# Fitting a nanobody to a type II secretion protein E domain

The surface this nanobody covers is a patchwork of strands, loops and helices, where tyrosines and aliphatic side chains lie among charged residues. It belongs to the target, a bacterial type II secretion system protein E domain-containing protein from Chloroflexi bacterium RBG_13_56_8b.

Target sequence: MVRRICPDCSHLIEAPVVEQIAYEKETGEKKTEFIYGTGCKSCAYTGYRGRIGIFEILTMSDTIRMMIANRVSSTEIRMQALKEGMVTMMNDGMRKVKGGITTPSEVLRNAYSTG

The binder is a 121-residue nanobody (VHH) with three recognition loops, CDR1, CDR2 and CDR3.

Starting sequence: QVQLVESGGGSVQAGGSLRLSCAASGYTSSILHTAWFRQAPGKGDERVAVIGSSGRSTNYADSVKGRFTISQDNAKNTVYLQMNSLKPEDTALYYCASRTYTYDGLGPLNWGQGTQVTVSS

The two are predicted to dock like this:
């Protein structure tokens, strides 16, 4: 879960370089400004109001089903899923950043989970 | 960990100009953006202008567009609000706030104490 940008105080602001690099790595798009909530009464000056999920969805291909049946490690199954085009949690999060729904900082904090 | 001190307020006649300063100290390299707010008697807070830490990203409230300019001097860690063509409606306590970026994401706003601007008709 990541926090949603407050719609009442959202503005385009130049991001820290680390967020710009992370976004470009995940999307292939160079972008220096992102939408941030600058703070208002509606969000108790946090800049965020509400939450949204970011997801990584494993599609059950025939190859993946066979790997599970053969008790292949979760690491190897993940590698195969990535090869088959699975949208990672980081990629899903950065798509939502592009849509102005959340900030790169929320995605980076929540999508680096391993295991 | 960032402290903000406003200055430059005062009394001026309508049509006049003032320049407010918001001087930052402490861990200023982590500042993502700085905003000016104002609170007029009997009214809620109004976000007047915002500037990103690079100085390239600016935004203004409709009520002040074309009259107010936000700028910064990063060498002095100071954000300015140039207020031209002042109206009695601009009378308010003006205060700045900045938001820092940390390894844990965006922090809460750091608030200054404010500087009074009074515009006489």
């Amino acid at each position: 879960m990541v926090r949603r940008i407050c719609p009442d105080c959202s503005h385009l602001i130049e991001a820290p370089v680390v967020e710009q690099i992370a976004y470009e790595k995940e999307t292939g798009e160079k972008k220096t400004e992102f939408i941030y909530g600058t703070g208002c009464k509606s969000c108790a000056y946090t800049g965020y109001r509400g939450r949204i999920g970011i997801f990584e969805i494993l599609t059950m291909s025939d190859t993946i089903r066979m790997m599970i049946a053969n008790r292949v490690s979760s690491t190897e199954i993940r590698m195969q899923a990535l090869k088959e085009g699975m949208v990672t949690m980081m990629n899903d999060g950065m798509r939502k950043v592009k849509g102005g729904i959340t900030t790169p900082s929320e995605v980076l904090r929540n999508a680096y989970s391993t295991g | 960990q960032v402290q903000l001190v406003e200055s430059g307020g005062g009394s001026v006649q309508a049509g006049g100009s003032l320049r407010l300063s918001c001087a930052a100290s402490g861990y200023t390299s982590s500042i993502l953006h700085t905003a000016w707010f104002r609170q007029a008697p009997g009214k809620g807070d109004e976000r007047v202008a915002v500037i990103g830490s690079s100085g390239r990203s600016t935004n203004y409230a409709d009520s002040v567009k074309g009259r107010f300019t936000i700028s910064q001097d990063n060498a002095k860690n100071t954000v300015y609000l140039q207020m031209n063509s002042l109206k009695p409606e601009d009378t308010a306590l003006y205060y700045c706030a900045s938001r820092t970026y940390t390894y844990d994401g965006l922090g809460p706003l750091n608030w200054g104490q404010g500087t009074q601007v009074t515009v006489s008709s």

Every structure and outcome here is computed, and none is measured. Each design is made from the best one so far, called the parent, and compared with it. All changes are in the binder, and numbering runs sequentially along each chain instead of following an antibody scheme.

## 1. Position 101

What happens to affinity for the target when the binder has glutamate in place of Tyr101?

Prediction: Affinity falls.

This CDR3 change trades an aromatic ring for a negative charge. Neither the starting binder nor the variant can be placed reliably on the target, so no contact explains the loss. Tyr101 stays.

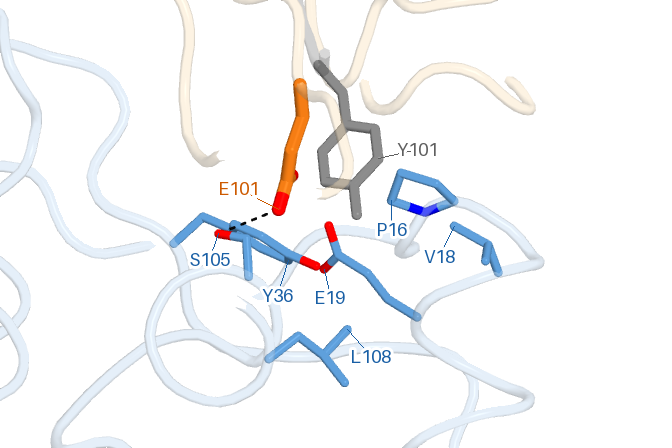
Glutamate (orange) in place of Tyr101 (gray), with target residues including Pro16, Val18 and Glu19 in blue. Dashes in these pictures mark polar contacts in a single prediction; a bond that most other predictions lack is treated as absent in the text.

## 2. Positions 99 and 106

Might a design with glutamate in place of Arg99 and isoleucine in place of Leu106 be expected to bind more poorly?

Prediction: Yes, poorer binding is expected.

One change reverses a CDR3 charge, and the other moves a side-chain branch nearer the backbone. Their effects cannot be separated, and neither design has a dependable pose. Both changes are dropped.

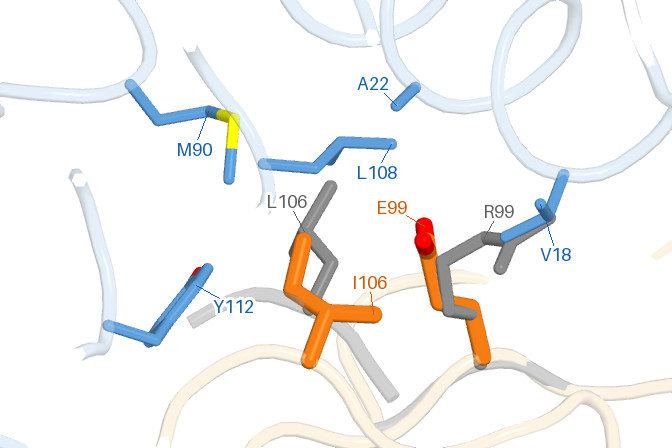
Glutamate in place of Arg99 and isoleucine in place of Leu106, with the parent overlaid on the new pose and target Val18, Leu108 and Tyr112 shown.

## 3. Position 104

What does phenylalanine in place of Asp104 do to the binder's affinity?

Prediction: Nothing meaningful; affinity holds steady.

A small acid in CDR3 becomes a large hydrophobic ring, yet the binder's placement is uncertain both before and after. The starting design remains the parent.

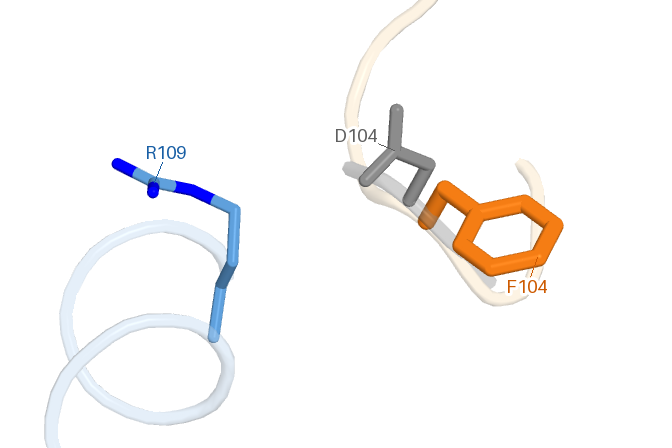
Phenylalanine in place of Asp104, with target Arg109.

## 4. Positions 56 and 59

Does histidine in place of Arg56, together with serine in place of Asn59, favour binding or disfavour it?

Prediction: The pair disfavours it.

CDR2 gives up a firm positive charge, and one of its polar side chains shortens. Without a trustworthy pose for either design, the cause stays open. Neither change is kept.

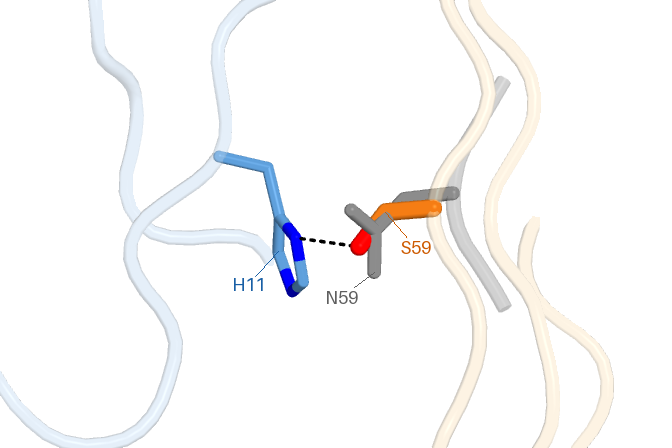
Serine in place of Asn59, with target His11.

## 5. Position 57

What happens to affinity when aspartate is introduced in place of Ser57?

Prediction: Affinity rises.

The binder now takes up a well-defined pose, which the parent lacks. In CDR2, Asp57 rests against target Ile13 and hydrogen-bonds to the backbone of target Glu14. A carboxylate is a good partner for an exposed backbone NH, and that benefit seems to outweigh repulsion from nearby target Glu33. This design becomes the parent.

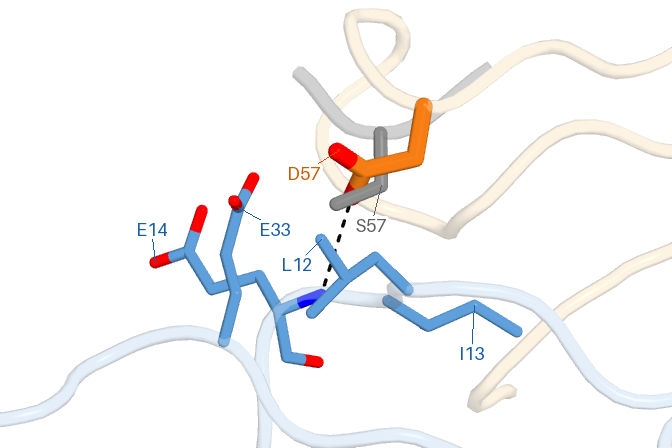
Aspartate in place of Ser57, with target Leu12, Ile13, Glu14 and Glu33.

## 6. Position 109

Might the variant with threonine in place of Leu109 bind more poorly?

Prediction: Yes, much poorer binding is expected.

In the parent, Leu109 of CDR3 lies against target Tyr45. Threonine is shorter and more polar, so it probably covers that ring less well. The variant has no reliable pose, and leucine stays.

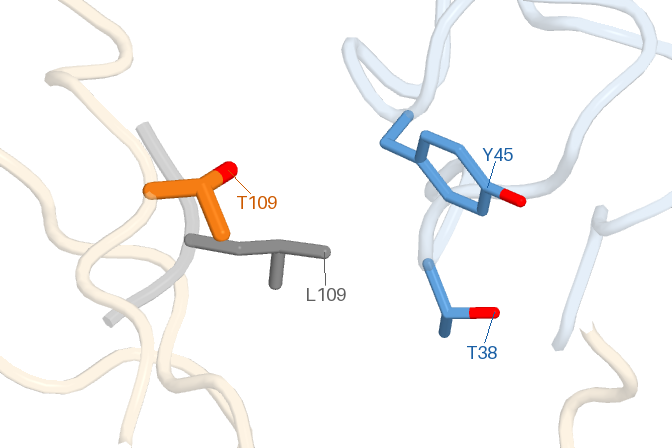
Threonine in place of Leu109, with target Thr38 and Tyr45.

## 7. Position 33

What does tyrosine in place of His33 do to affinity?

Prediction: It lowers it sharply.

His33 in CDR1 fits against target Ile13 and Thr38, whereas with tyrosine the binding arrangement becomes uncertain. Both side chains are aromatic, but the longer tyrosine may not fit the space. The parent is retained.

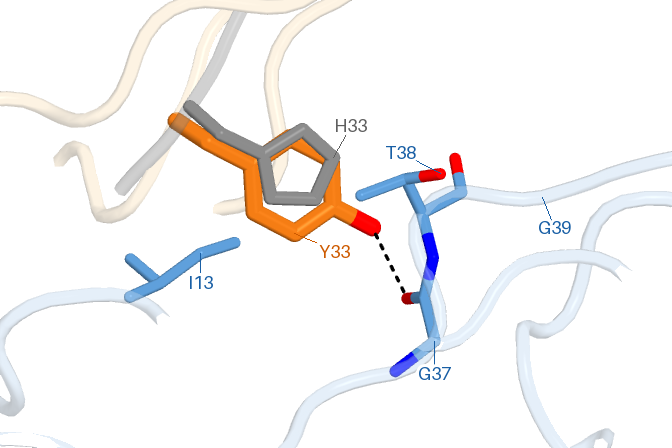
Tyrosine in place of His33, with target Ile13, Gly37, Thr38 and Gly39.

## 8. Position 106

Does methionine in place of Leu106 favour binding or disfavour it?

Prediction: Neither, it seems.

Leu106 contacts target Tyr36. Methionine keeps that contact and also reaches target Tyr48, but the cost of ordering a more flexible chain may cancel the gain. An added contact need not make a better design, and leucine stays.

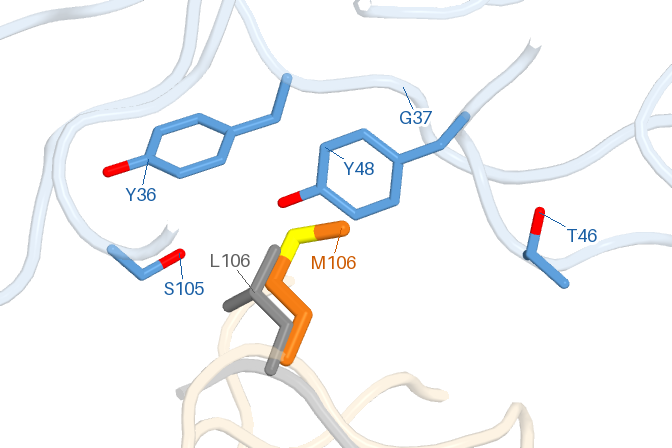
Methionine in place of Leu106, with target Tyr36, Tyr48 and Ser105.

## 9. Position 109

What happens to affinity with lysine in place of Leu109?

Prediction: Affinity falls steeply.

Lysine has length to spare, but it brings a charge to where leucine meets target Tyr45, and the pose is no longer clear. Partly burying that charge is a plausible penalty. The change is discarded.

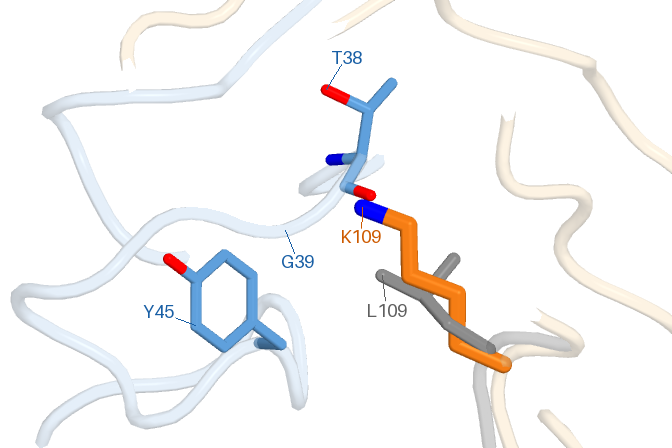
Lysine in place of Leu109, overlaid on the parent's pose, with target Thr38, Gly39 and Tyr45.

## 10. Positions 33 and 101

Might glutamine in place of His33, plus methionine in place of Tyr101, be expected to weaken binding?

Prediction: Yes, binding should be far weaker.

In the parent, His33 meets target Ile13 and Thr38, while Tyr101 leans on target Pro16. Both rings become flexible chains, and no convincing pose remains. Lost flat packing surface may be responsible, though neither change can be blamed alone. Both are dropped.

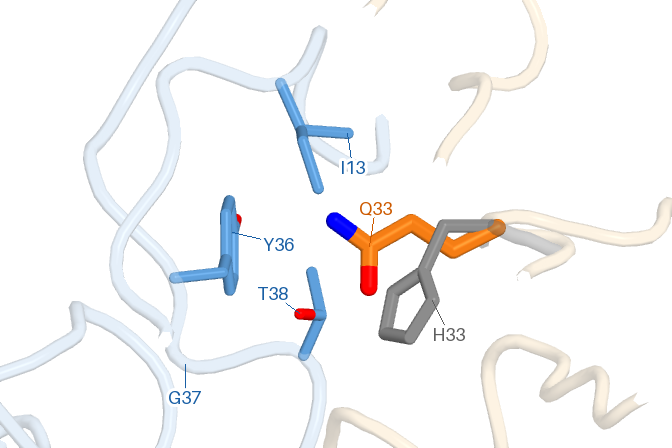
Glutamine in place of His33, overlaid on the parent's pose, with target Ile13, Tyr36 and Thr38.

## 11. Position 32

What does threonine in place of Leu32 do to the binder's affinity?

Prediction: It lowers it greatly.

Leu32 in CDR1 nestles among target Ile13, Pro16 and Tyr36, a hydrophobic cluster. The smaller, polar threonine probably cannot span it, and the variant's position on the target becomes doubtful. Leucine stays.

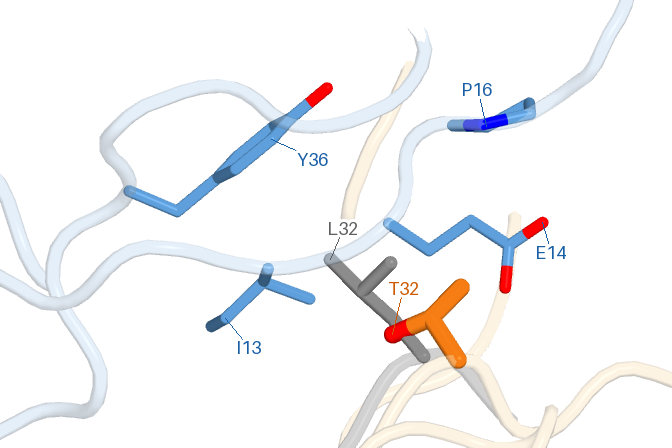
Threonine in place of Leu32, with target Ile13, Glu14, Pro16 and Tyr36.

## 12. Position 109

Does valine in place of Leu109 favour binding or disfavour it?

Prediction: It strongly disfavours it.

Valine is hydrophobic but a carbon shorter, and the pose that sets Leu109 against target Tyr45 again loses definition. Together with the threonine and lysine results, this suggests that the site needs both reach and a nonpolar tip. The parent stands.

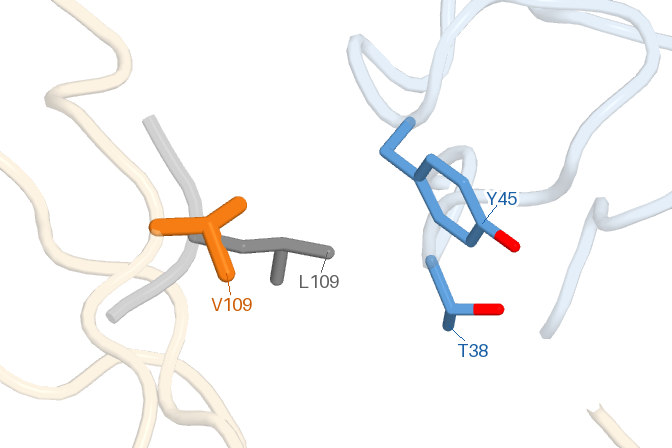
Valine in place of Leu109, with target Thr38 and Tyr45.

## 13. Position 52

What happens to affinity when the binder carries asparagine in place of Gly52?

Prediction: Affinity falls a long way.

Gly52 in CDR2 only grazes target Ile13, yet the variant cannot be placed with confidence. There may be no room for a side chain, or the loop may need glycine's backbone freedom. Glycine is retained.

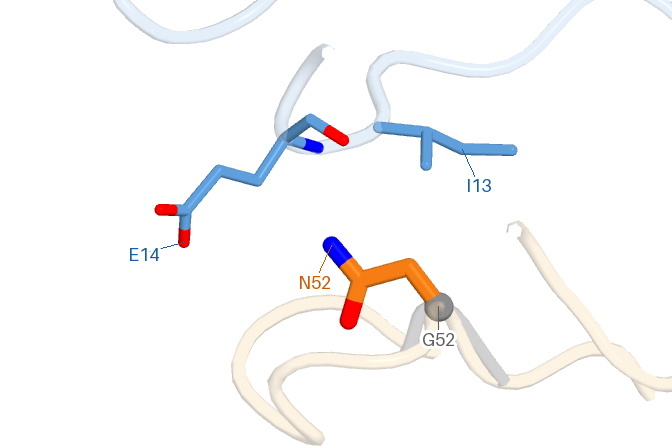
Asparagine in place of Gly52, overlaid on the parent's pose, with target Ile13 and Glu14.

## 14. Position 59

Might the design with histidine in place of Asn59 bind more poorly?

Prediction: No; it should bind better.

Asn59 sits against target His11. Histidine preserves that contact and adds a hydrogen bond to the backbone of target Leu12, perhaps because its ring holds a nitrogen farther out. CDR2 now bonds to this strand through both Asp57 and His59, and the design becomes the parent.

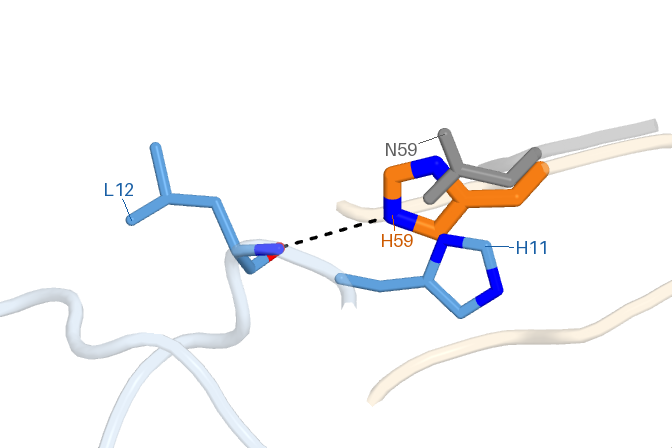
Histidine in place of Asn59, with target His11 and Leu12.

## 15. Position 103

What does glycine in place of Tyr103 do to affinity?

Prediction: Nothing of note; affinity holds steady.

Neither residue makes a lasting contact with the target from this CDR3 position, which may be why removing a whole ring matters so little. The parent keeps its tyrosine.

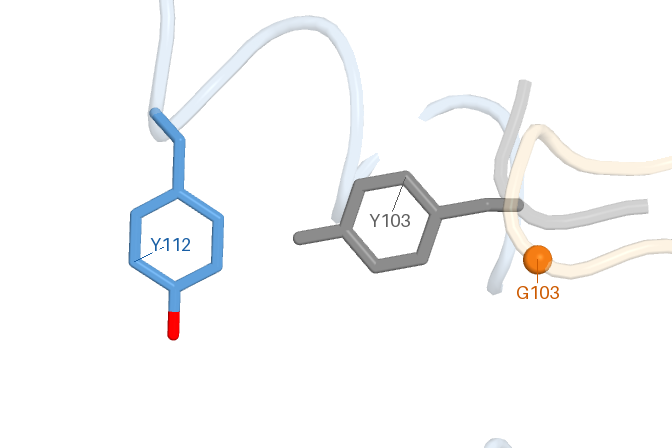
Glycine in place of Tyr103, with target Tyr112.

## 16. Positions 104 and 105

Does phenylalanine in place of both Asp104 and Gly105 favour binding or disfavour it?

Prediction: The pair favours it.

In the parent, Asp104 merely brushes target Arg109, and Gly105 scarcely reaches target Ser105. Now Phe104 presses against target Val18, Leu108 and Tyr112, while Phe105 lies against target Arg109. The rings probably help by covering nonpolar surface on the target's helices.

Phe104 alone is neutral in design 3, but that parent has no settled pose, so the comparison cannot divide the credit. Both changes pass into the new parent.

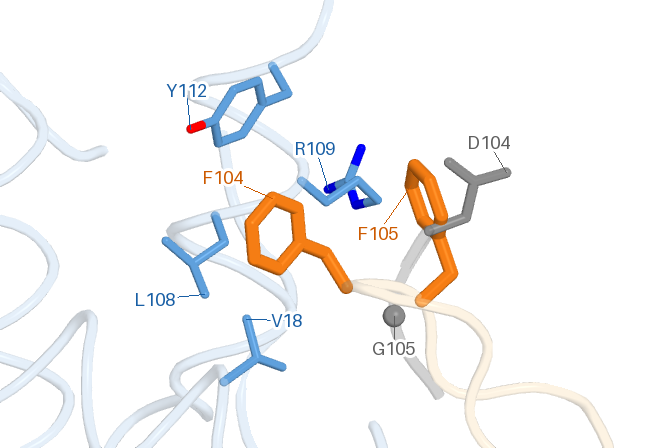
Phenylalanines in place of Asp104 and Gly105, with the parent overlaid on the new pose and target Val18, Leu108, Arg109 and Tyr112 shown.

## 17. Positions 52 and 101

What happens to affinity with alanine in place of Gly52 and arginine in place of Tyr101?

Prediction: Affinity drops heavily.

Alanine adds a methyl group where glycine skims target Ile13, and arginine puts a charged chain where tyrosine covers target Pro16. Either could account for the now uncertain pose, and neither is carried forward.

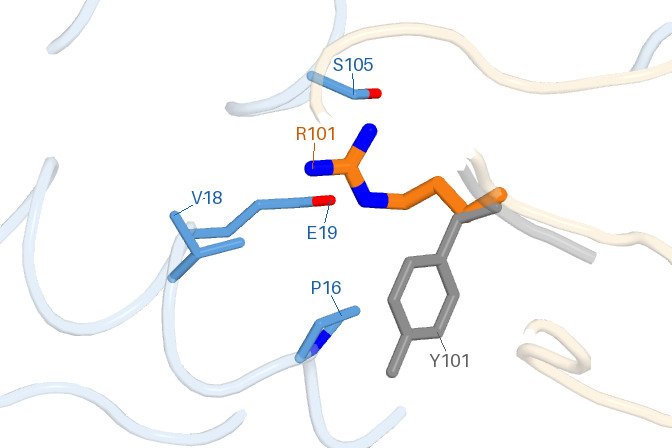
Arginine in place of Tyr101, with target Pro16, Val18, Glu19 and Ser105.

## 18. Position 103

Might glycine in place of Tyr103, now next to Phe104 and Phe105, be expected to weaken binding?

Prediction: No; this design should bind better.

Tyr103 has only a glancing contact with target Val18, and glycine has no persistent contact at all. The differences appear elsewhere. Binder Arg47 gains a hydrogen bond to target Thr38, while binder Arg99 gains one to the backbone of target Gly37 and settles against target Thr46. Binder Leu32 loses its contact with target Pro16.

Glycine may let CDR3 relax around the phenylalanines, reseating the binder. The same change is neutral in design 15, so its value appears to depend on its neighbours. This time it is kept.

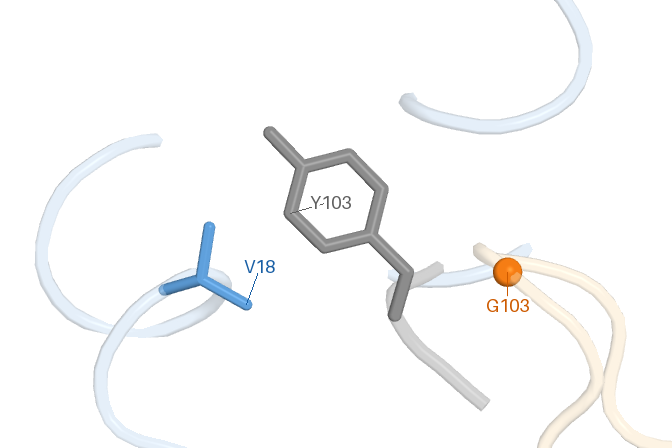
Glycine in place of Tyr103, with target Val18.

## The resulting binder

Design 18 is the best overall, with a confidently modelled interface and far better predicted binding than the start. It carries aspartate in place of Ser57, histidine in place of Asn59, glycine in place of Tyr103, and phenylalanines in place of Asp104 and Gly105.

Final sequence: QVQLVESGGGSVQAGGSLRLSCAASGYTSSILHTAWFRQAPGKGDERVAVIGSSGRDTHYADSVKGRFTISQDNAKNTVYLQMNSLKPEDTALYYCASRTYTGFFLGPLNWGQGTQVTVSS

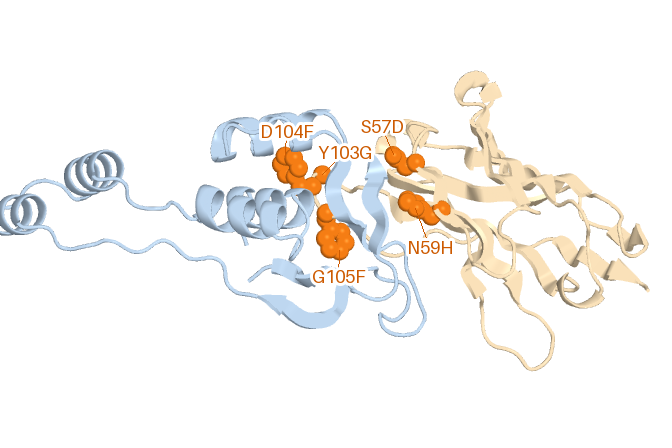
The whole final complex, with the target pale blue, the binder pale orange and the side chains that differ from the start as orange spheres.

## What this target wants from a binder

Along the target strand from His11 to Glu14, the predictions favour polar side chains that reach the backbone: aspartate at binder position 57 and histidine at 59. Binder Arg56 adds a salt bridge to target Glu14. Around target Ile13, they favour keeping the binder's hydrophobic Leu32, compact His33 and tiny Gly52.

On the target's helices, the predictions favour aromatic rings at binder positions 104 and 105, taken as a pair, with glycine at 103 beside them. Binder Tyr101 covers target Pro16 and hydrogen-bonds to target Glu19. Binder position 106 accepts leucine or methionine against target Tyr36.

Target Tyr45 is best served by leucine at binder position 109, flanked by framework Phe37 and Trp111. Binder Arg47 and Arg99 supply hydrogen bonds to the target stretch from Gly37 to Thr46, although neither is tested alone.

The predictions argue against shorter or charged residues at binder position 109, a small polar one at 32, and added bulk at 33 or 52. Every design that replaces Tyr101 also fares worse, so that ring is best left in place.